Interviewer: The target is the ribbon-helix-helix protein CopG domain-containing protein from Candidatus Methanomassiliicoccus intestinalis.

Target sequence: MYRVMLPAELVPKIDKIIHDEQYAGRNDFTVRLIRNYLDEKEERDKISKQYEMFEADKKRRLKESSLDNENEE

Starting minibinder: MDILEQTENRRVLRMKASGIIPFLVQILELVKREAPQSREAIRGMENMIDEVLPDVDGADWALVILEIMPDGKNARLEVVLLTEEEAAALN

The two are predicted to dock like this:
């Protein structure tokens, strides 16, 4: 079970979505919204992964620099 | 999509599991458009979509429950993913 709280003022507009779905097939606009959301999510996931790899590489380089200083006696 | 219950304060819907993400995305876009200041609602819808998405392939049906809370200010949106067997038990 998945749950979220919404402002109740949106319920009449959600009712419109429900009724539009019941009486009409899914249209090109709705399909484009869904595709755009999925594409944006995929891009955010890629950016987050790239950031994690960048931070890990930066930390490794700083650690290597410290070790080099210790060994240069 | 089937409307199983519709009263003043409560809606119960049943749809094929393949339709749940399109439905939730439409609601997310509605929240962003009509109540952009409601950060918790936007985040909640994004989290719900992210949590539901990987579970869709294992389900046959989605039950959607929308209920206006007694305070008249909040509504609870719930999603239940069901197998064909579980959905048949509701009839």

Designer: All structures and binding outcomes here are computational estimates, and none has been measured.

Interviewer: The first trial makes Pro22→Gly and Leu28→Tyr in the binder's first helix. What happens?

Designer: The modelled interaction gets much stronger, and this becomes the baseline. Pro22 rested against the target's Arg26 and Ile34, whereas glycine only grazes Thr30 and Ile34. Tyr28 keeps leucine's contact with target Tyr37, and binder Lys32 gains a salt bridge to target Glu40. Removing proline may let the helix settle better, but neither replacement can be credited alone.

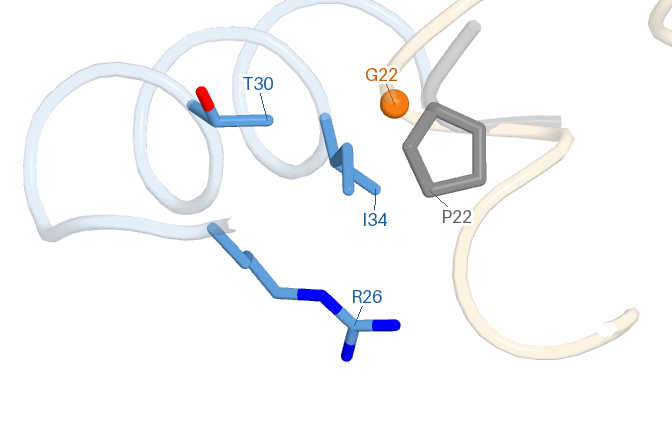
Pro22→Gly, with the old side chain in gray, the new in orange, and target Arg26, Thr30 and Ile34 in blue. The close-ups each come from a single predicted structure, whose polar contacts are dashed; some don't hold up in repeat predictions, and the text doesn't count them.

Interviewer: What about Met1→Ile in the first strand, with Ile49→Phe and Glu51→Asp in the second helix?

Designer: The modelled interaction is far weaker, so the baseline stays. The original residues touched the target at Ile18, Glu21 and Gln22, at Tyr37, and at Tyr2, respectively. The variant has no reliable predicted placement, leaving no new contacts to interpret.

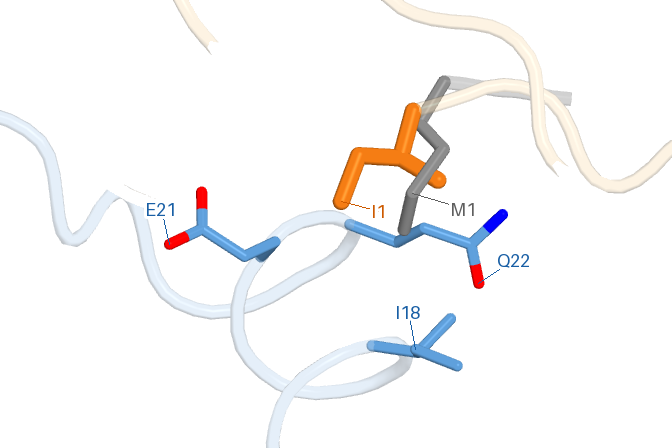
Met1→Ile beside target Ile18, Glu21 and Gln22.

Interviewer: And Lys32→Arg, in the first helix?

Designer: The modelled interaction is essentially unchanged, and lysine stays. Both side chains form a salt bridge with target Glu40, so either positive group seems to serve.

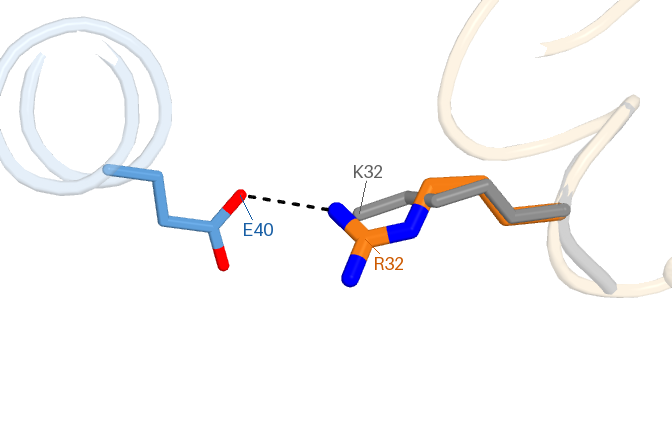
Lys32→Arg beside target Glu40.

Interviewer: How does Phe23→Tyr in the first helix fare, with Glu46→His and Glu51→Pro in the second?

Designer: The modelled interaction strengthens, and all three enter the baseline. The binder's Tyr23 keeps phenylalanine's contacts with target Ile17 and Ile18 and reaches the target's Asp20, Tyr23 and Ala24. It also hydrogen-bonds to the Asp20 backbone, as suits a ring bearing a hydroxyl. His46 lies against target Tyr37 and Arg44, giving up glutamate's hydrogen bond and salt bridge to them. Pro51 still touches target Tyr2. Their separate contributions are unclear.

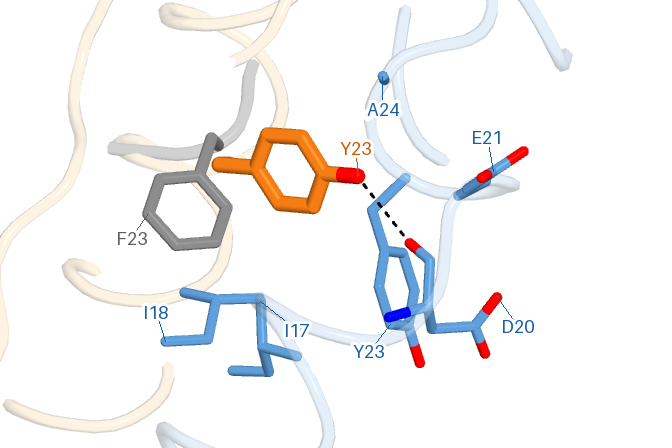
Phe23→Tyr among target Ile17, Ile18, Asp20, Tyr23 and Ala24.

Interviewer: Next, Gly22→Thr with Ala75→Met, in the fourth strand?

Designer: The modelled interaction holds about level, and neither is kept. Where glycine made only glancing contacts, Thr22 hydrogen-bonds to target Arg26 and meets Thr30. Met75 preserves the backbone hydrogen bond to target Leu6 and adds packing against Leu6, Ala8, Val11 and Ile14. Losses elsewhere, including binder Tyr23's hydrogen bond, may offset this.

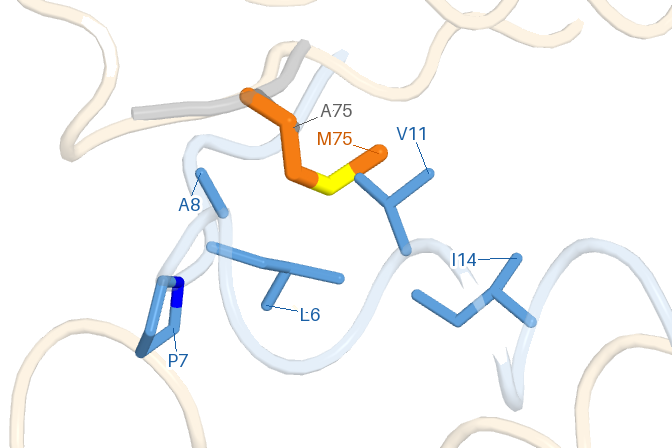
Ala75→Met near target Leu6, Ala8, Val11 and Ile14.

Interviewer: What does Val31→Phe do in the first helix?

Designer: It weakens the modelled interaction, so valine remains. Valine just brushed target Leu6 and Leu10, while phenylalanine presses against both and Ile14. However, binder Met45 and Leu77 lose contact with Leu6, suggesting that the ring crowds out its neighbors.

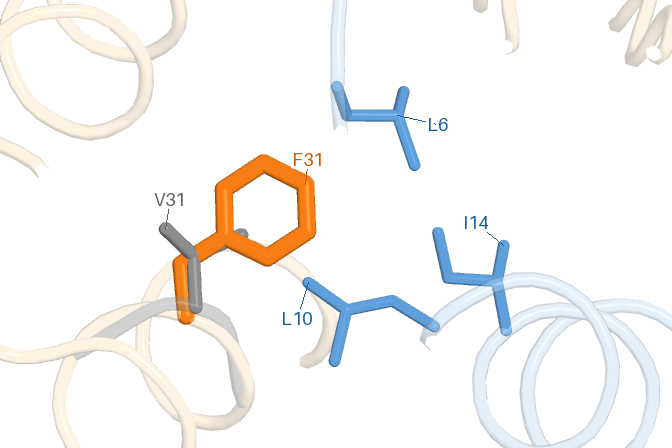
Val31→Phe beside target Leu6, Leu10 and Ile14.

Interviewer: And Ala35→Leu, in a loop, with Ala75→Ile?

Designer: There is little change in the modelled interaction, and the baseline stands. Leu35 turns alanine's faint touch on target Pro7 into packing against Pro7 and Leu10. Ile75 keeps the backbone bond and adds contacts with target Leu6, Ala8 and Val11. Again binder Tyr23 loses its hydrogen bond, and extra hydrophobic bulk brings no net gain.

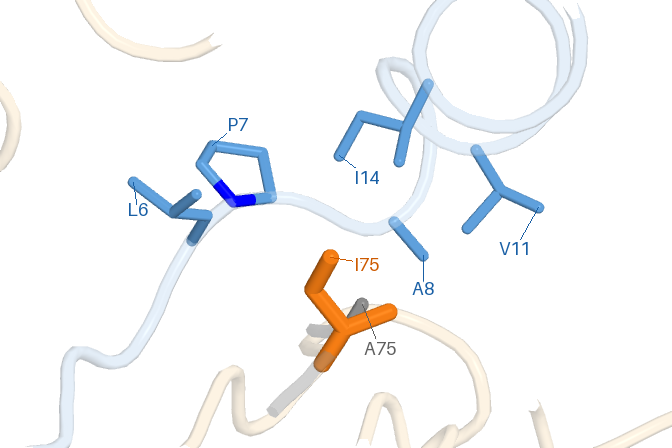
Ala75→Ile near target Leu6, Ala8 and Val11.

Interviewer: What about Pro51→Tyr alone?

Designer: The modelled interaction becomes much weaker, so proline stays. Both residues touch target Tyr2, but farther away, binder Tyr28 and Lys32 lose their hydrogen bond and salt bridge to target Glu40. Proline may hold the backbone in a shape that positions the wider interface.

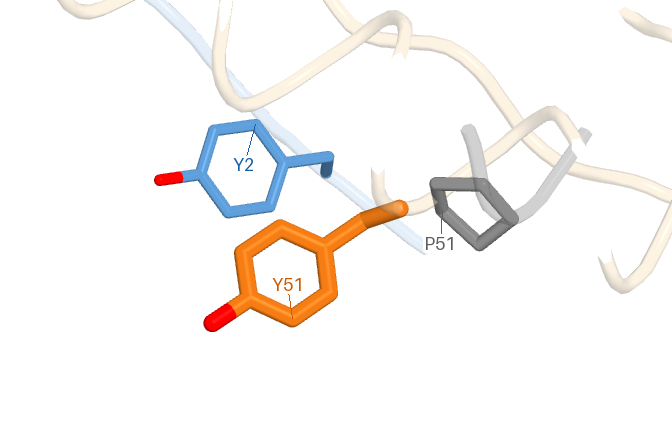
Pro51→Tyr beside target Tyr2.

Interviewer: And next door, Asp50→Glu?

Designer: That sharply weakens the modelled interaction, and aspartate is retained. Asp50 hydrogen-bonds to target Tyr37, touches Lys41 and forms a salt bridge with Arg44. Glutamate keeps Lys41 and a backbone hydrogen bond to Tyr37, but loses the bridge and approaches the target's negative Asp45. One extra carbon apparently puts the same charge in a repulsive spot.

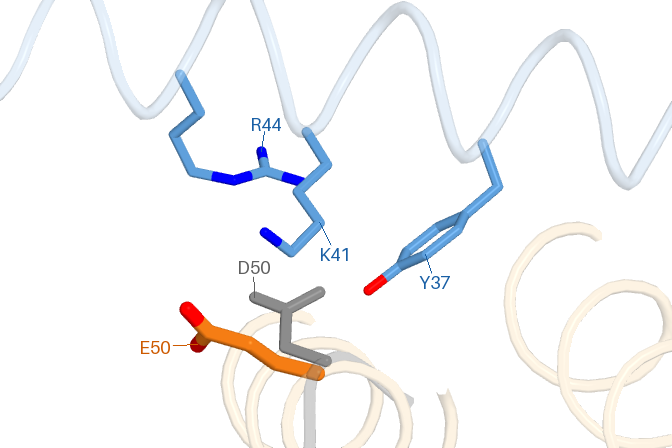
Asp50→Glu near target Tyr37, Lys41 and Arg44.

Interviewer: How about Ile27→Met and Asp55→Pro in the helices, with Leu66→Gln in the third strand?

Designer: The modelled interaction is much weaker, and none is adopted. Met27 only skims target Ile14 and Ile17, which isoleucine packed against. Pro55 loses aspartate's hydrogen bond and contact with target Tyr2. Gln66 retains only Val11 from leucine's patch of target Val11, Ile14 and Ile18. A polar amide probably suits that greasy surface poorly, though any of these changes could be responsible.

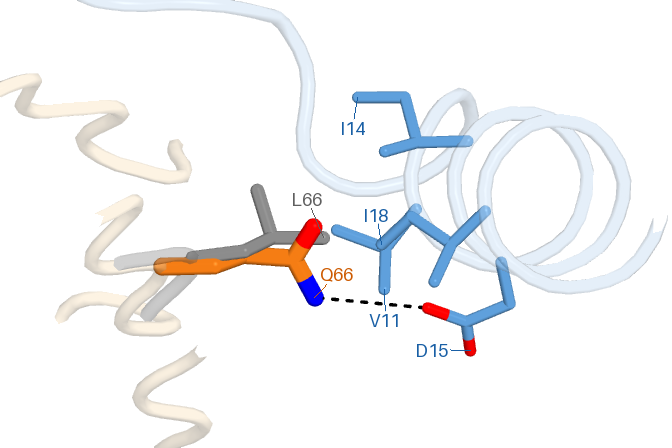
Leu66→Gln near target Val11, Ile14 and Ile18.

Interviewer: What follows from Pro51→Asn with Met69→Ser, in a loop?

Designer: A far weaker modelled interaction, so both are set aside. Asn51 still touches target Tyr2, but the short Ser69 loses methionine's contact with target Met5. Binder Tyr28 again loses its bond to target Glu40. That fits a structural role for proline, although the serine may contribute too.

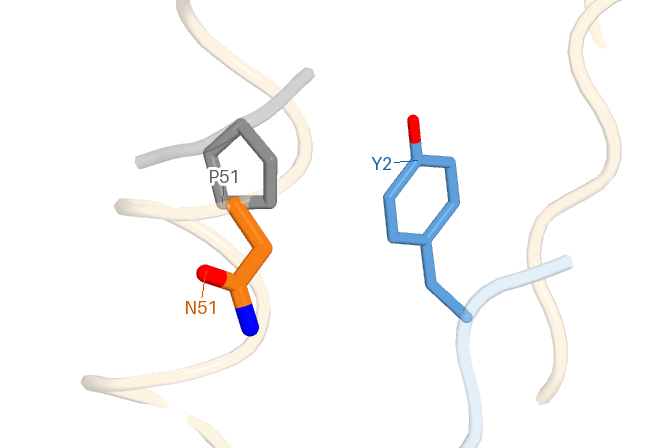
Pro51→Asn beside target Tyr2.

Interviewer: And Asp55→Asn with Leu66→Val?

Designer: The modelled interaction stays about the same, as does the baseline. Asn55 keeps the hydrogen bond to target Tyr2, so the charge seems dispensable. Val66, like glutamine earlier, retains only target Val11. Losing leucine's reach to Ile14 and Ile18 is therefore unlikely to explain that earlier large drop by itself.

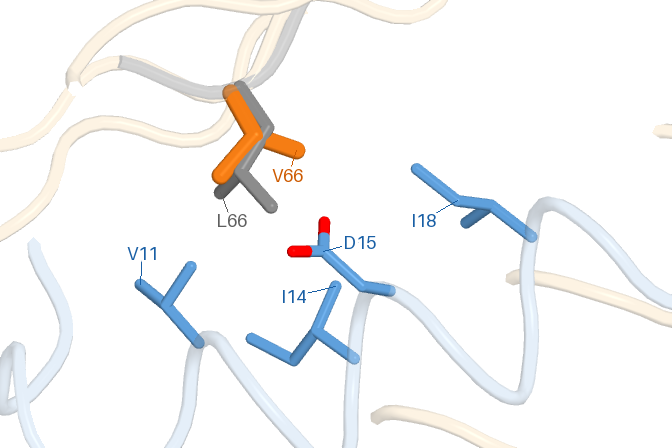
Leu66→Val near target Val11, Ile14 and Ile18.

Interviewer: What about Tyr23→Met with Leu77→Trp, in the fourth strand?

Designer: The modelled interaction weakens, and the baseline holds. Met23 touches target Ile18 and Glu21, without tyrosine's broad contact or hydrogen bond. Trp77 keeps its backbone bond and packing with target Val4, but trades leucine's contact with Leu6 for Ile14 and Ile18. Either replacement could account for the decline.

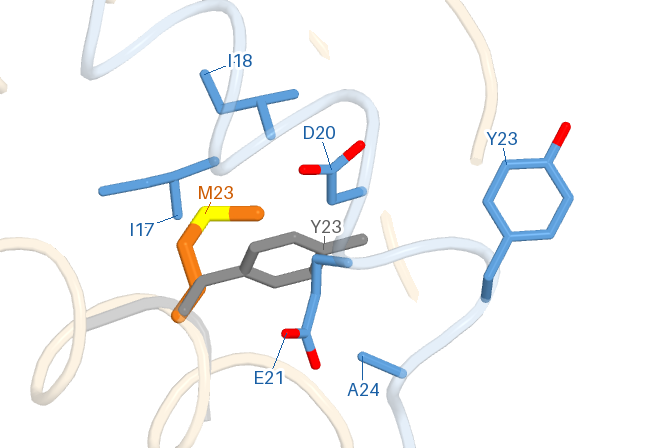
Tyr23→Met near target Ile17, Ile18, Asp20 and Glu21.

Interviewer: Then Glu29→Met in the first helix, Gly72→Trp in a loop and Val79→Tyr in the fourth strand?

Designer: Together they give a weaker modelled interaction and are not carried forward. Met29 still meets target Leu33 and removes a like-charge encounter with Glu40. Trp72, like glycine, hardly reaches target Ala8. Tyr79 keeps valine's backbone bond and packing with target Tyr2, though binder Val52 loses its contact there. Crowding is possible, but the contacts give no clear explanation.

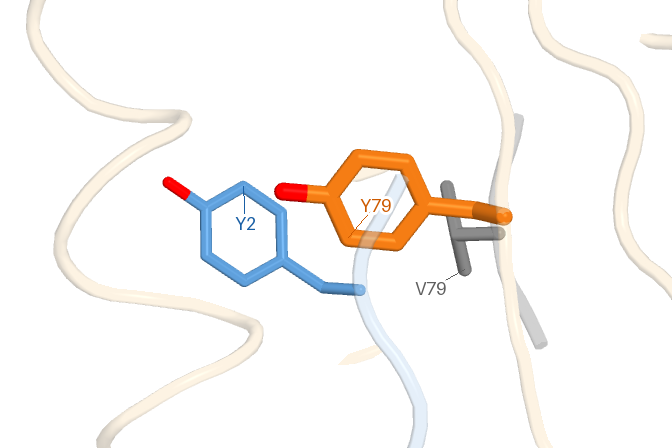
Val79→Tyr beside target Tyr2.

Interviewer: How do Tyr23→Leu and Leu30→Val in the first helix fare, with Val80→Ala in the fourth strand?

Designer: They leave the modelled interaction much as it was, and are not kept. Leu23 only grazes target Ile17 and Ile18 and lacks the hydrogen bond. Val30 keeps target Lys13 but exchanges Ile14 and Ile17 for Leu10. Ala80 sits against target Met1, which valine only brushed. So tyrosine seems replaceable, at least in this combination.

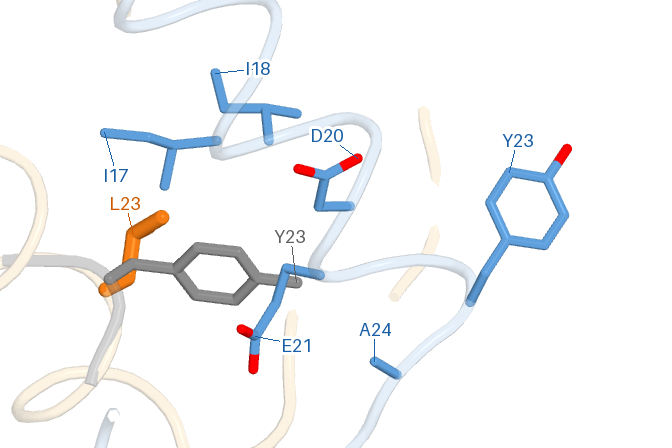
Tyr23→Leu near target Ile17, Ile18 and Asp20.

Interviewer: And Gln26→Gly, in the first helix?

Designer: The modelled interaction gets stronger, making this the baseline. Glutamine lay against the target's Ile17, Tyr23 and Leu33 and hydrogen-bonded to Thr30. Glycine loses the bond and scarcely touches the others. The contacts don't explain the gain, though removing a polar side chain from a largely hydrophobic spot may relieve strain.

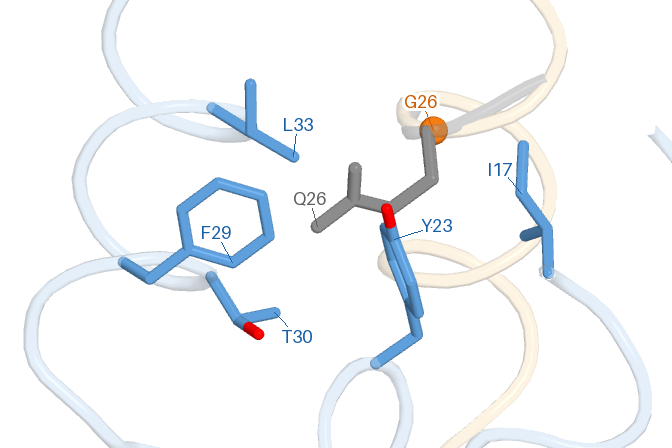
Gln26→Gly near target Ile17, Tyr23, Thr30 and Leu33.

Interviewer: Which design comes out best overall?

Designer: The one carrying Pro22→Gly, Phe23→Tyr, Gln26→Gly, Leu28→Tyr, Glu46→His and Glu51→Pro. Its modelled interaction is much stronger than the starting design's, and its predicted interface is confident.

Final sequence: MDILEQTENRRVLRMKASGIIGYLVGIYELVKREAPQSREAIRGMHNMIDPVLPDVDGADWALVILEIMPDGKNARLEVVLLTEEEAAALN

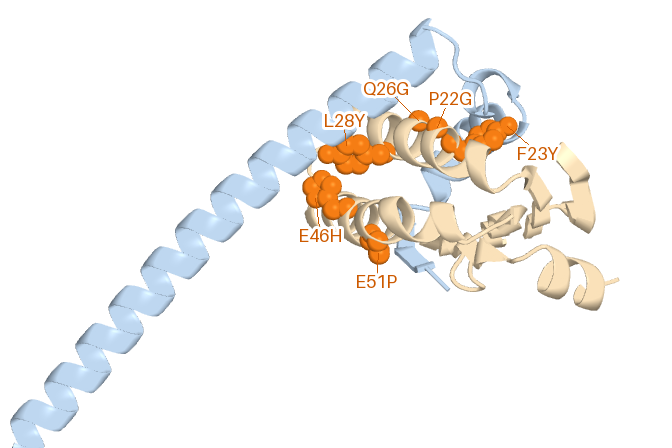
The final complex, with the target pale blue, the binder pale orange and side chains that differ from the start as orange spheres.

Interviewer: What does this target want from a binder?

Designer: The predictions favor backbone pairing of binder Ala75, Leu77 and Val79 with target Leu6, Val4 and Tyr2. Hydrophobic side chains such as binder Ile27, Leu30 and Leu66 cover the target helix around Ile14, with Tyr23 nearby and Val25 against target Leu33, Ile34 and Tyr37.

On the binder, they also favor glycine at 26, proline at 51, a positive residue at 32 facing target Glu40, and aspartate at 50 facing target Arg44. Position 55 appears to suit a hydrogen-bonding partner for target Tyr2. Gly22, Tyr28 and His46 are supported only in combination.

They argue against phenylalanine at 31, glutamate at 50 and tyrosine at 51, and show no gain from the designs with larger residues at 75. Precise fit appears to matter more here than added contact.